Student: The target is a solute-binding protein family 3/N-terminal domain-containing protein from Thalassospira.

Target sequence: MQLAGLEDAIGREVGEKLEHIFVGHDPCLSVQYMPASRSETMLLSGQIDGDFPRLPEFAPYVGGKAVMVPVPLISGDGMLVTSDPTITSIDDLGAVTLGLRRGTKWSLEASGAHINRIFLPSYDIVVDMFLRGRLDAFLIESNNLRQYEAQLVFATRTLVRHGRAYLWLAKKNEKYLPEITRVLNQSDFQALDIYDR

Starting minibinder: SPLTEEDIRRIREQERRYVREEFPDLPPSVAEELLDREERILREDSSDIIRGEIDPNELLRKFAEAVDNGASREELLRVINS

Structure prediction before any mutation:
Amino acid sequence: MQLAGLEDAIGREVGEKLEHIFVGHDPCLSVQYMPASRSETMLLSGQIDGDFPRLPEFAPYVGGKAVMVPVPLISGDGMLVTSDPTITSIDDLGAVTLGLRRGTKWSLEASGAHINRIFLPSYDIVVDMFLRGRLDAFLIESNNLRQYEAQLVFATRTLVRHGRAYLWLAKKNEKYLPEITRVLNQSDFQALDIYDR
Amino acid sequence: SPLTEEDIRRIREQERRYVREEFPDLPPSVAEELLDREERILREDSSDIIRGEIDPNELLRKFAEAVDNGASREELLRVINS
Repeated sequence: MQLAGLEDAIGREVGEKLEHIFVGHDPCLSVQYMPASRSETMLLSGQIDGDFPRLPEFAPYVGGKAVMVPVPLISGDGMLVTSDPTITSIDDLGAVTLGLRRGTKWSLEASGAHINRIFLPSYDIVVDMFLRGRLDAFLIESNNLRQYEAQLVFATRTLVRHGRAYLWLAKKNEKYLPEITRVLNQSDFQALDIYDR
Repeated sequence: SPLTEEDIRRIREQERRYVREEFPDLPPSVAEELLDREERILREDSSDIIRGEIDPNELLRKFAEAVDNGASREELLRVINS
């Protein structure tokens, strides 16, 4: 089965994981990297067996000629963590002090300049300052939050950004959907976190 | 509220440990120059949007890339001060 993968660093990382996981399986997966407009054209004409990564919103563009594999290849959950449980959105952050990891595009874009933001070098530092009462809130990806959960039992978490992207199979390959889904679920496959980039 | 001097010292010590772990063969003088630059960035942006010509994410990424490429001490200092 030959898949079209997006020709960027994220697409190549996901594609290499897919090829590795499916070594020795039926179907075996191989990836040809190309721009998204070309992969769409090839998928709709039946010239490629699948396309990744694509959002669920790809459905109207494929018009029933492709089916989504319901296992995320790319995942992004951006969380707001607060000490005050009444603060449950970015809009509630008025005068509070918000900690951000320096270089994290989604959290910069999610928070406005009107918010009192402190940019810090790492999440270790962000969490340490939050625990010491120097921050009222911080933004972090769910995948990175996991390592701090024991220290943050008291804190409120709110999902403030959400993104998922998937493998899409050409309709002729729908018969392989159960097996591909099973292999992805049984592997130690973890979706690539696009917000931690 | 703005970062206090204690906050900055604590952040710098945590960053020193990170630099030691990530770049174990780095000369101590180069490590301190990197930490000095990071502290200056932190002080300028403690409560405001990062201004203009220096992207603080770019510094550490460029530095790590230079180390991986076998950059000399002088090349690393140029990256720090670019």

Tutor: All structures and binding outcomes here are computational estimates, not measurements.

Student: What do the binder mutations Q14→M, E15→W and E38→A do?

Tutor: The variant underperforms in silico. Neither it nor the start is placed reliably on the target, so contacts cannot say why. The start remains the current lead.

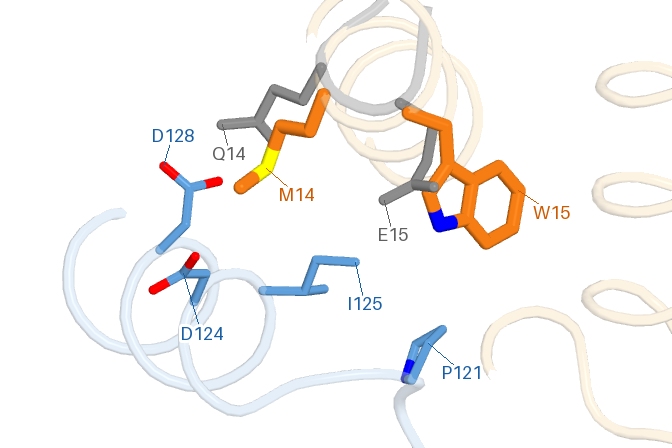
Q14→M and E15→W near target P121, D124, I125 and D128, with old side chains gray, new ones orange and target residues blue. Throughout, dashed lines are the polar contacts of just the one model drawn; the description keeps to bonds found in a majority of the models.

Student: And T4→S, I11→R and I49→V?

Tutor: This also underperforms the start, again with no dependable binding position to interpret.

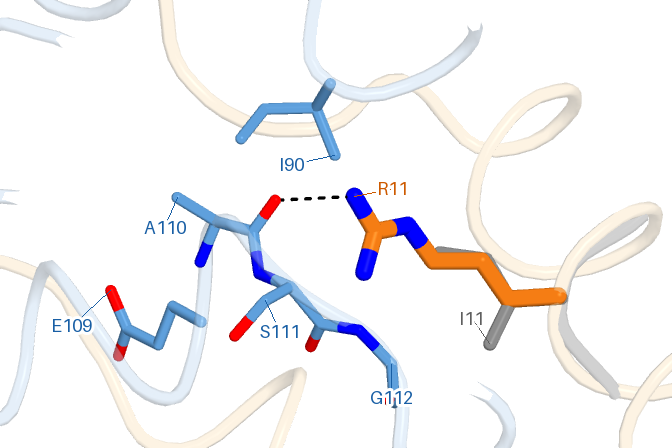
I11→R with target I90, E109, A110 and S111.

Student: What about R10→K, D45→N and N57→S?

Tutor: The modelled interface improves greatly, making this the current lead. The binder now has a defined position. In its first helix, K10 forms a salt bridge with target D128, despite the positive target R132 nearby. In its third, S57 rests against target R102, while N45 in the second makes no lasting contact. No single mutation can take the credit.

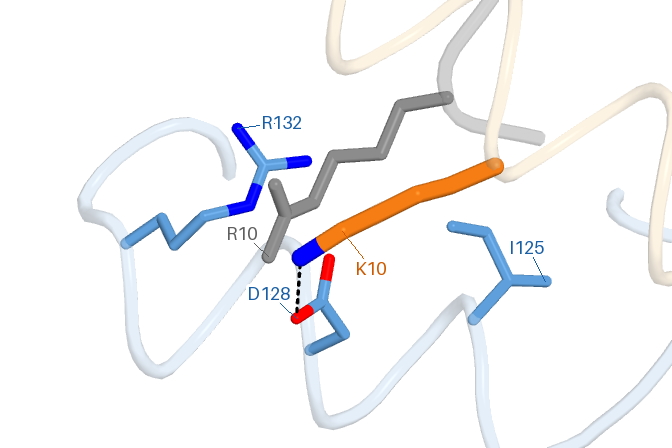
R10→K beside target I125, D128 and R132.

Student: From there, K10→L, I11→L and G52→A?

Tutor: The modelled interface deteriorates sharply, and the binder's position becomes uncertain. Leucine cannot replace K10's salt bridge to target D128. I11 lay against target L120 and I125, which may prefer its shape, while the loop residue G52 only grazed the target.

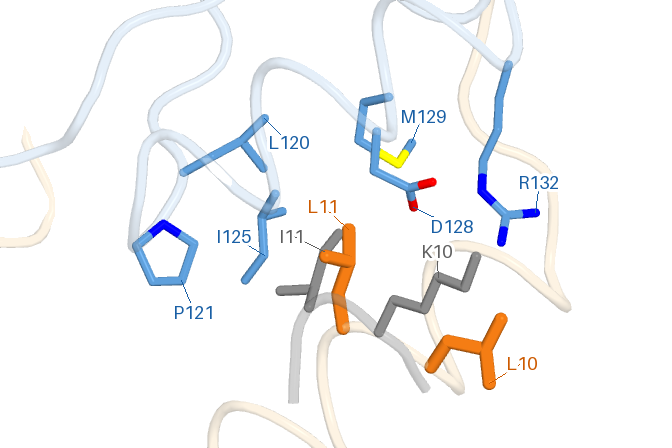
I11→L and K10→L among target L120, I125, D128 and R132.

Student: How do L3→I, E6→F and L60→K fare?

Tutor: They underperform badly in silico, with no reliable placement. Phenylalanine removes the charge that paired E6 with target R132. Lysine puts a positive charge where L60 met target R102, possibly causing repulsion.

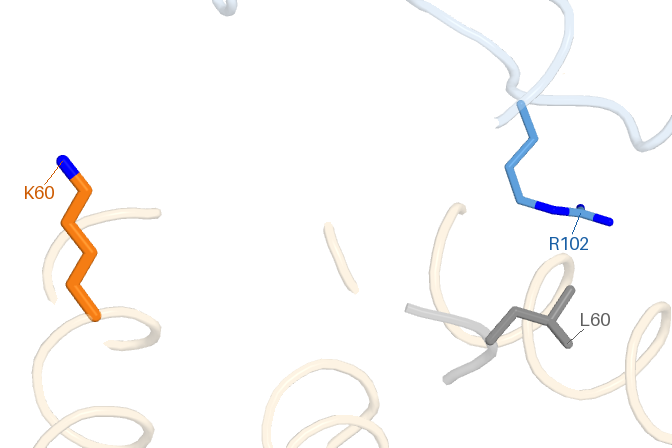
L60→K beside target R102.

Student: Suppose L3→I comes with D7→H and L60→M instead?

Tutor: That variant also falls far below the current lead, and its position is unresolved. D7 formed salt bridges with both target R132 and R134. Histidine lacks the negative charge, a plausible cost, though the other mutations may contribute.

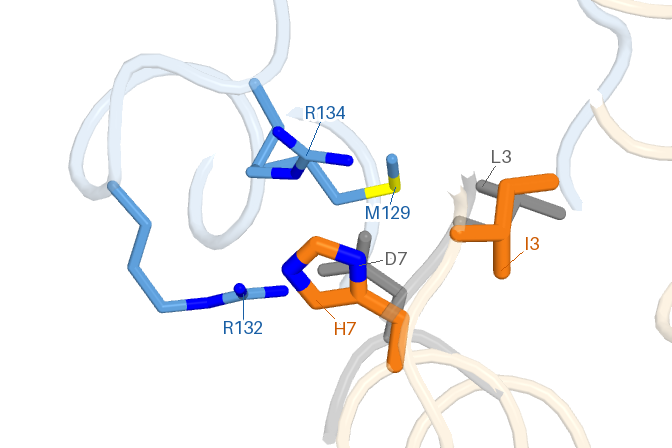
D7→H and L3→I near target M129, R132 and R134.

Student: What happens with Y18→F, I49→V and S57→N?

Tutor: The modelled interface deteriorates severely, leaving no clear docking. Y18 only brushed the target, but I49 sat against target I118, which the shorter valine may reach less well. Restoring asparagine at 57, beside target R102, also hints that serine mattered in the earlier gain.

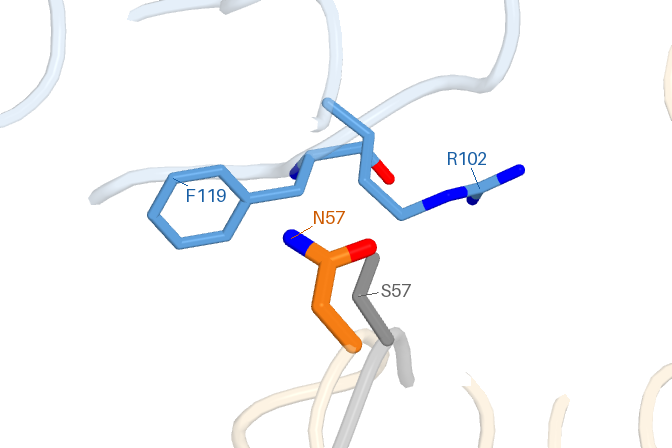
S57→N near target R102 and F119.

Student: And three aromatics, L3→F, E15→Y and Y18→W?

Tutor: Together they underperform by a wide margin in silico, without a trustworthy placement. Tyrosine cannot keep E15's salt bridge to target R102, and two larger rings might crowd the area around target P121.

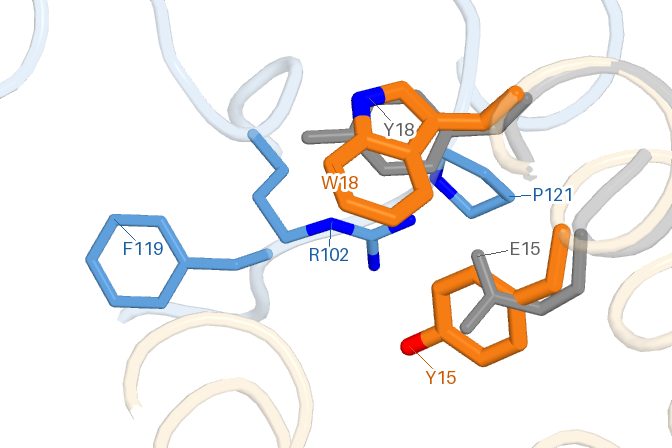
E15→Y and Y18→W near target R102, F119 and P121.

Student: What about S1→M, L3→F and I50→F?

Tutor: This variant outperforms the current lead in silico and replaces it. L3 only skimmed target M129 and R134, whereas F3 nestles against target I118 and M129. F50 keeps the backbone hydrogen bond to target T97 and adds packing against T97, I118 and M129. M1 trades serine's hydrogen bond to target R134 for packing there. Two rings covering one hydrophobic patch probably help, though none of the mutations is tested alone.

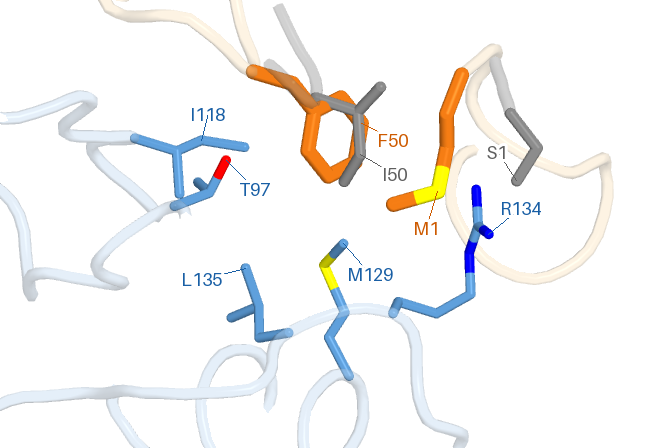
I50→F and S1→M with target T97, I118, M129 and R134.

Student: Building on that, M1→R, F3→E and E15→W?

Tutor: The modelled interface deteriorates steeply, and no firm position emerges. Glutamate puts a charge where F3 covered the hydrophobic patch, R1 may repel target R134, and W15 gives up the salt bridge to target R102.

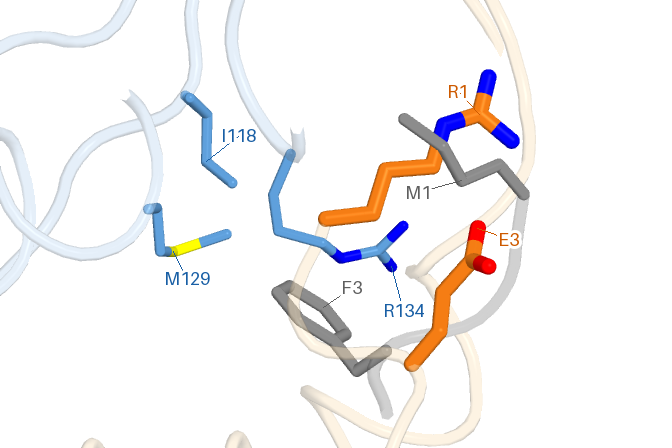
M1→R and F3→E near target I118, M129 and R134.

Student: How about D7→L, F50→A and R51→G?

Tutor: In silico it underperforms heavily, with uncertain docking. It removes both D7's charge pairing and F50's ring. R51 hardly met the target, although glycine could loosen the binder's second helix.

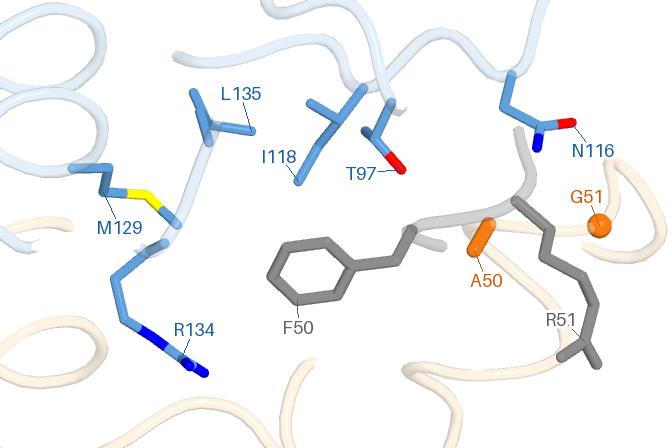
F50→A and R51→G near target T97, N116, I118 and M129.

Student: And D7→E, F50→S and R51→S at the same positions?

Tutor: Again the modelled interface deteriorates greatly. The binder docks, but in a shifted position. E7 keeps the salt bridges to target R132 and R134, while neither serine holds a steady contact. Binder E38 gains a salt bridge to target R102, but binder P2 loses its backbone hydrogen bond to target R134. Keeping an acid at 7 is apparently not enough, which points toward the missing ring.

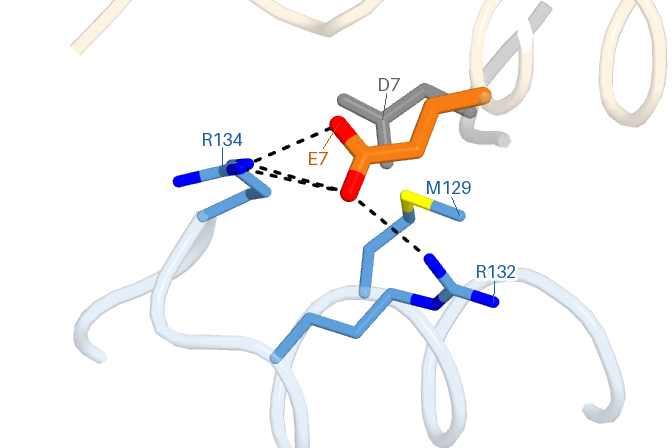
D7→E beside target M129, R132 and R134.

Student: What do K10→Q, I11→L and L60→V give?

Tutor: A variant that strongly underperforms in silico. Q10 touches target I125 but loses the salt bridge to target D128. L11 retains target I125 but not L120, and V60 scarcely reaches target R102. Binder F50 also slips off target I118. New salt bridges, from binder R17 and E38 to target D124 and R102 respectively, seem not to compensate.

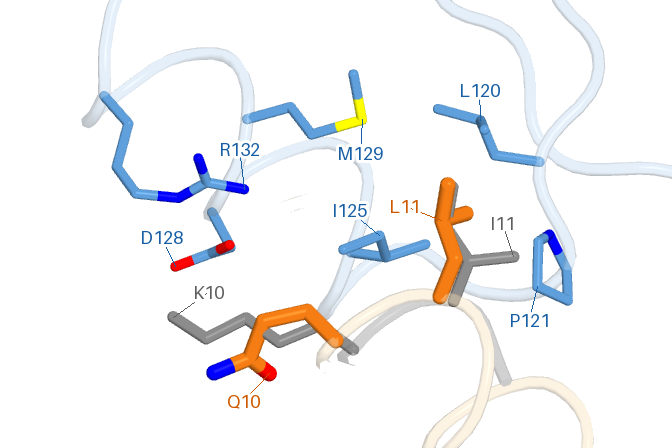
I11→L and K10→Q among target L120, I125, D128 and R132.

Student: What about Q14→I, F50→N and D55→N?

Tutor: The modelled interface deteriorates drastically, with no convincing placement. Isoleucine cannot reproduce Q14's hydrogen bond to target S122, and polar N50 probably suits the hydrophobic patch poorly. D55 lay against target F119, but its share in the loss is unclear.

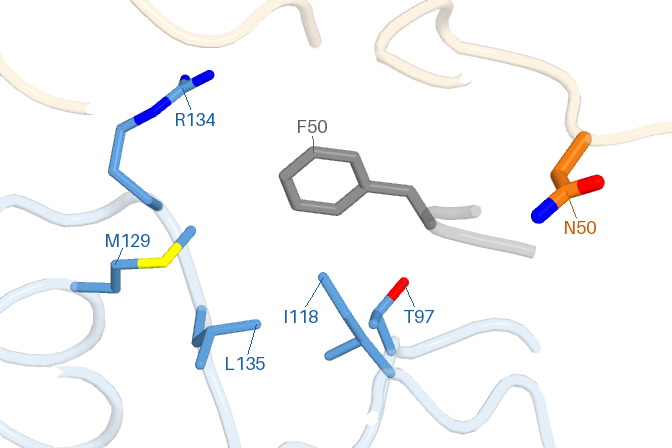
F50→N near target T97, I118 and M129.

Student: And P2→A, K10→R and Q14→A?

Tutor: It performs about the same in silico, so the current lead stays. A2 preserves the backbone hydrogen bond to target R134, and R10 the salt bridge to target D128. A14 exchanges contacts with target P121 and S122 for target I125. Elsewhere, binder S57 gains a hydrogen bond to target R102, while binder E6 loses its salt bridge to target R132. Since arginine is tolerated here, R10→K probably does not explain the earlier leap by itself.

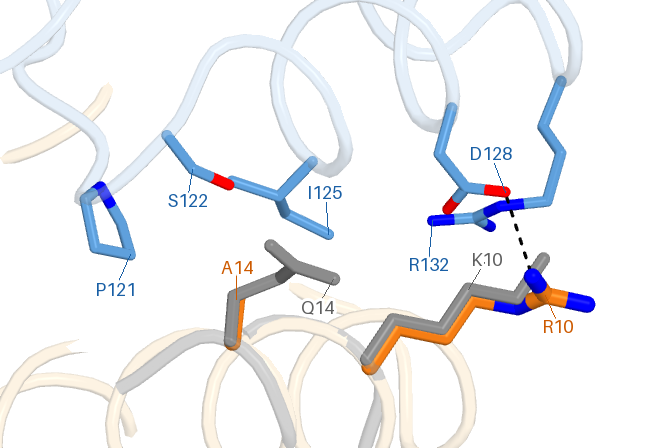
K10→R and Q14→A near target P121, S122, I125, D128 and R132.

Student: Which design comes out best overall?

Tutor: The one carrying S1→M, L3→F, R10→K, D45→N, I50→F and N57→S. It far outperforms the start in silico and has a confidently predicted interface.

Its sequence: MPFTEEDIRKIREQERRYVREEFPDLPPSVAEELLDREERILRENSSDIFRGEIDPSELLRKFAEAVDNGASREELLRVINS

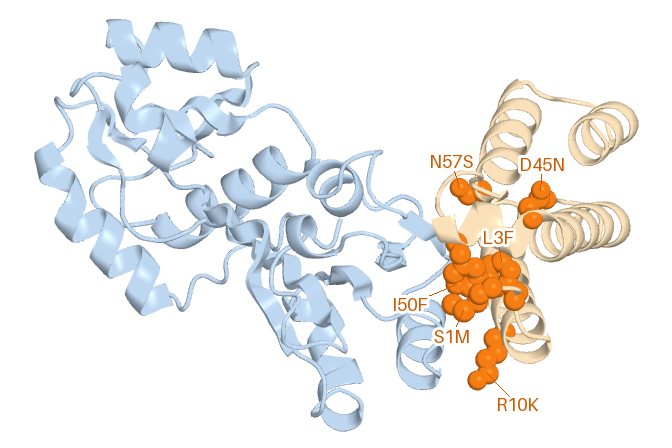
The final complex, with the target pale blue, the binder pale orange and side chains that differ from the start as orange spheres.

Student: So what does this target want from a binder?

Tutor: The mutations come in groups, so individual roles are inferred. The predictions favor large hydrophobic side chains, here F3 and F50, over target I118 and M129, supported by binder I49, with binder I11 against target L120 and I125.

Around that patch, they favor complementary charges along the binder's first helix: acids at 6 and 7 for the target's R132 and R134 pair, lysine or arginine at 10 for target D128, and glutamate at 15 for target R102. The binder's small S57 and nonpolar L60 also meet that arginine.

Binder positions 2 and 14 appear more forgiving. The predictions disfavor small or polar residues at 50, a charge at 3, stripping the charges from the first helix's salt bridges, and adding positive charges at 1 or 60 beside the target's arginines.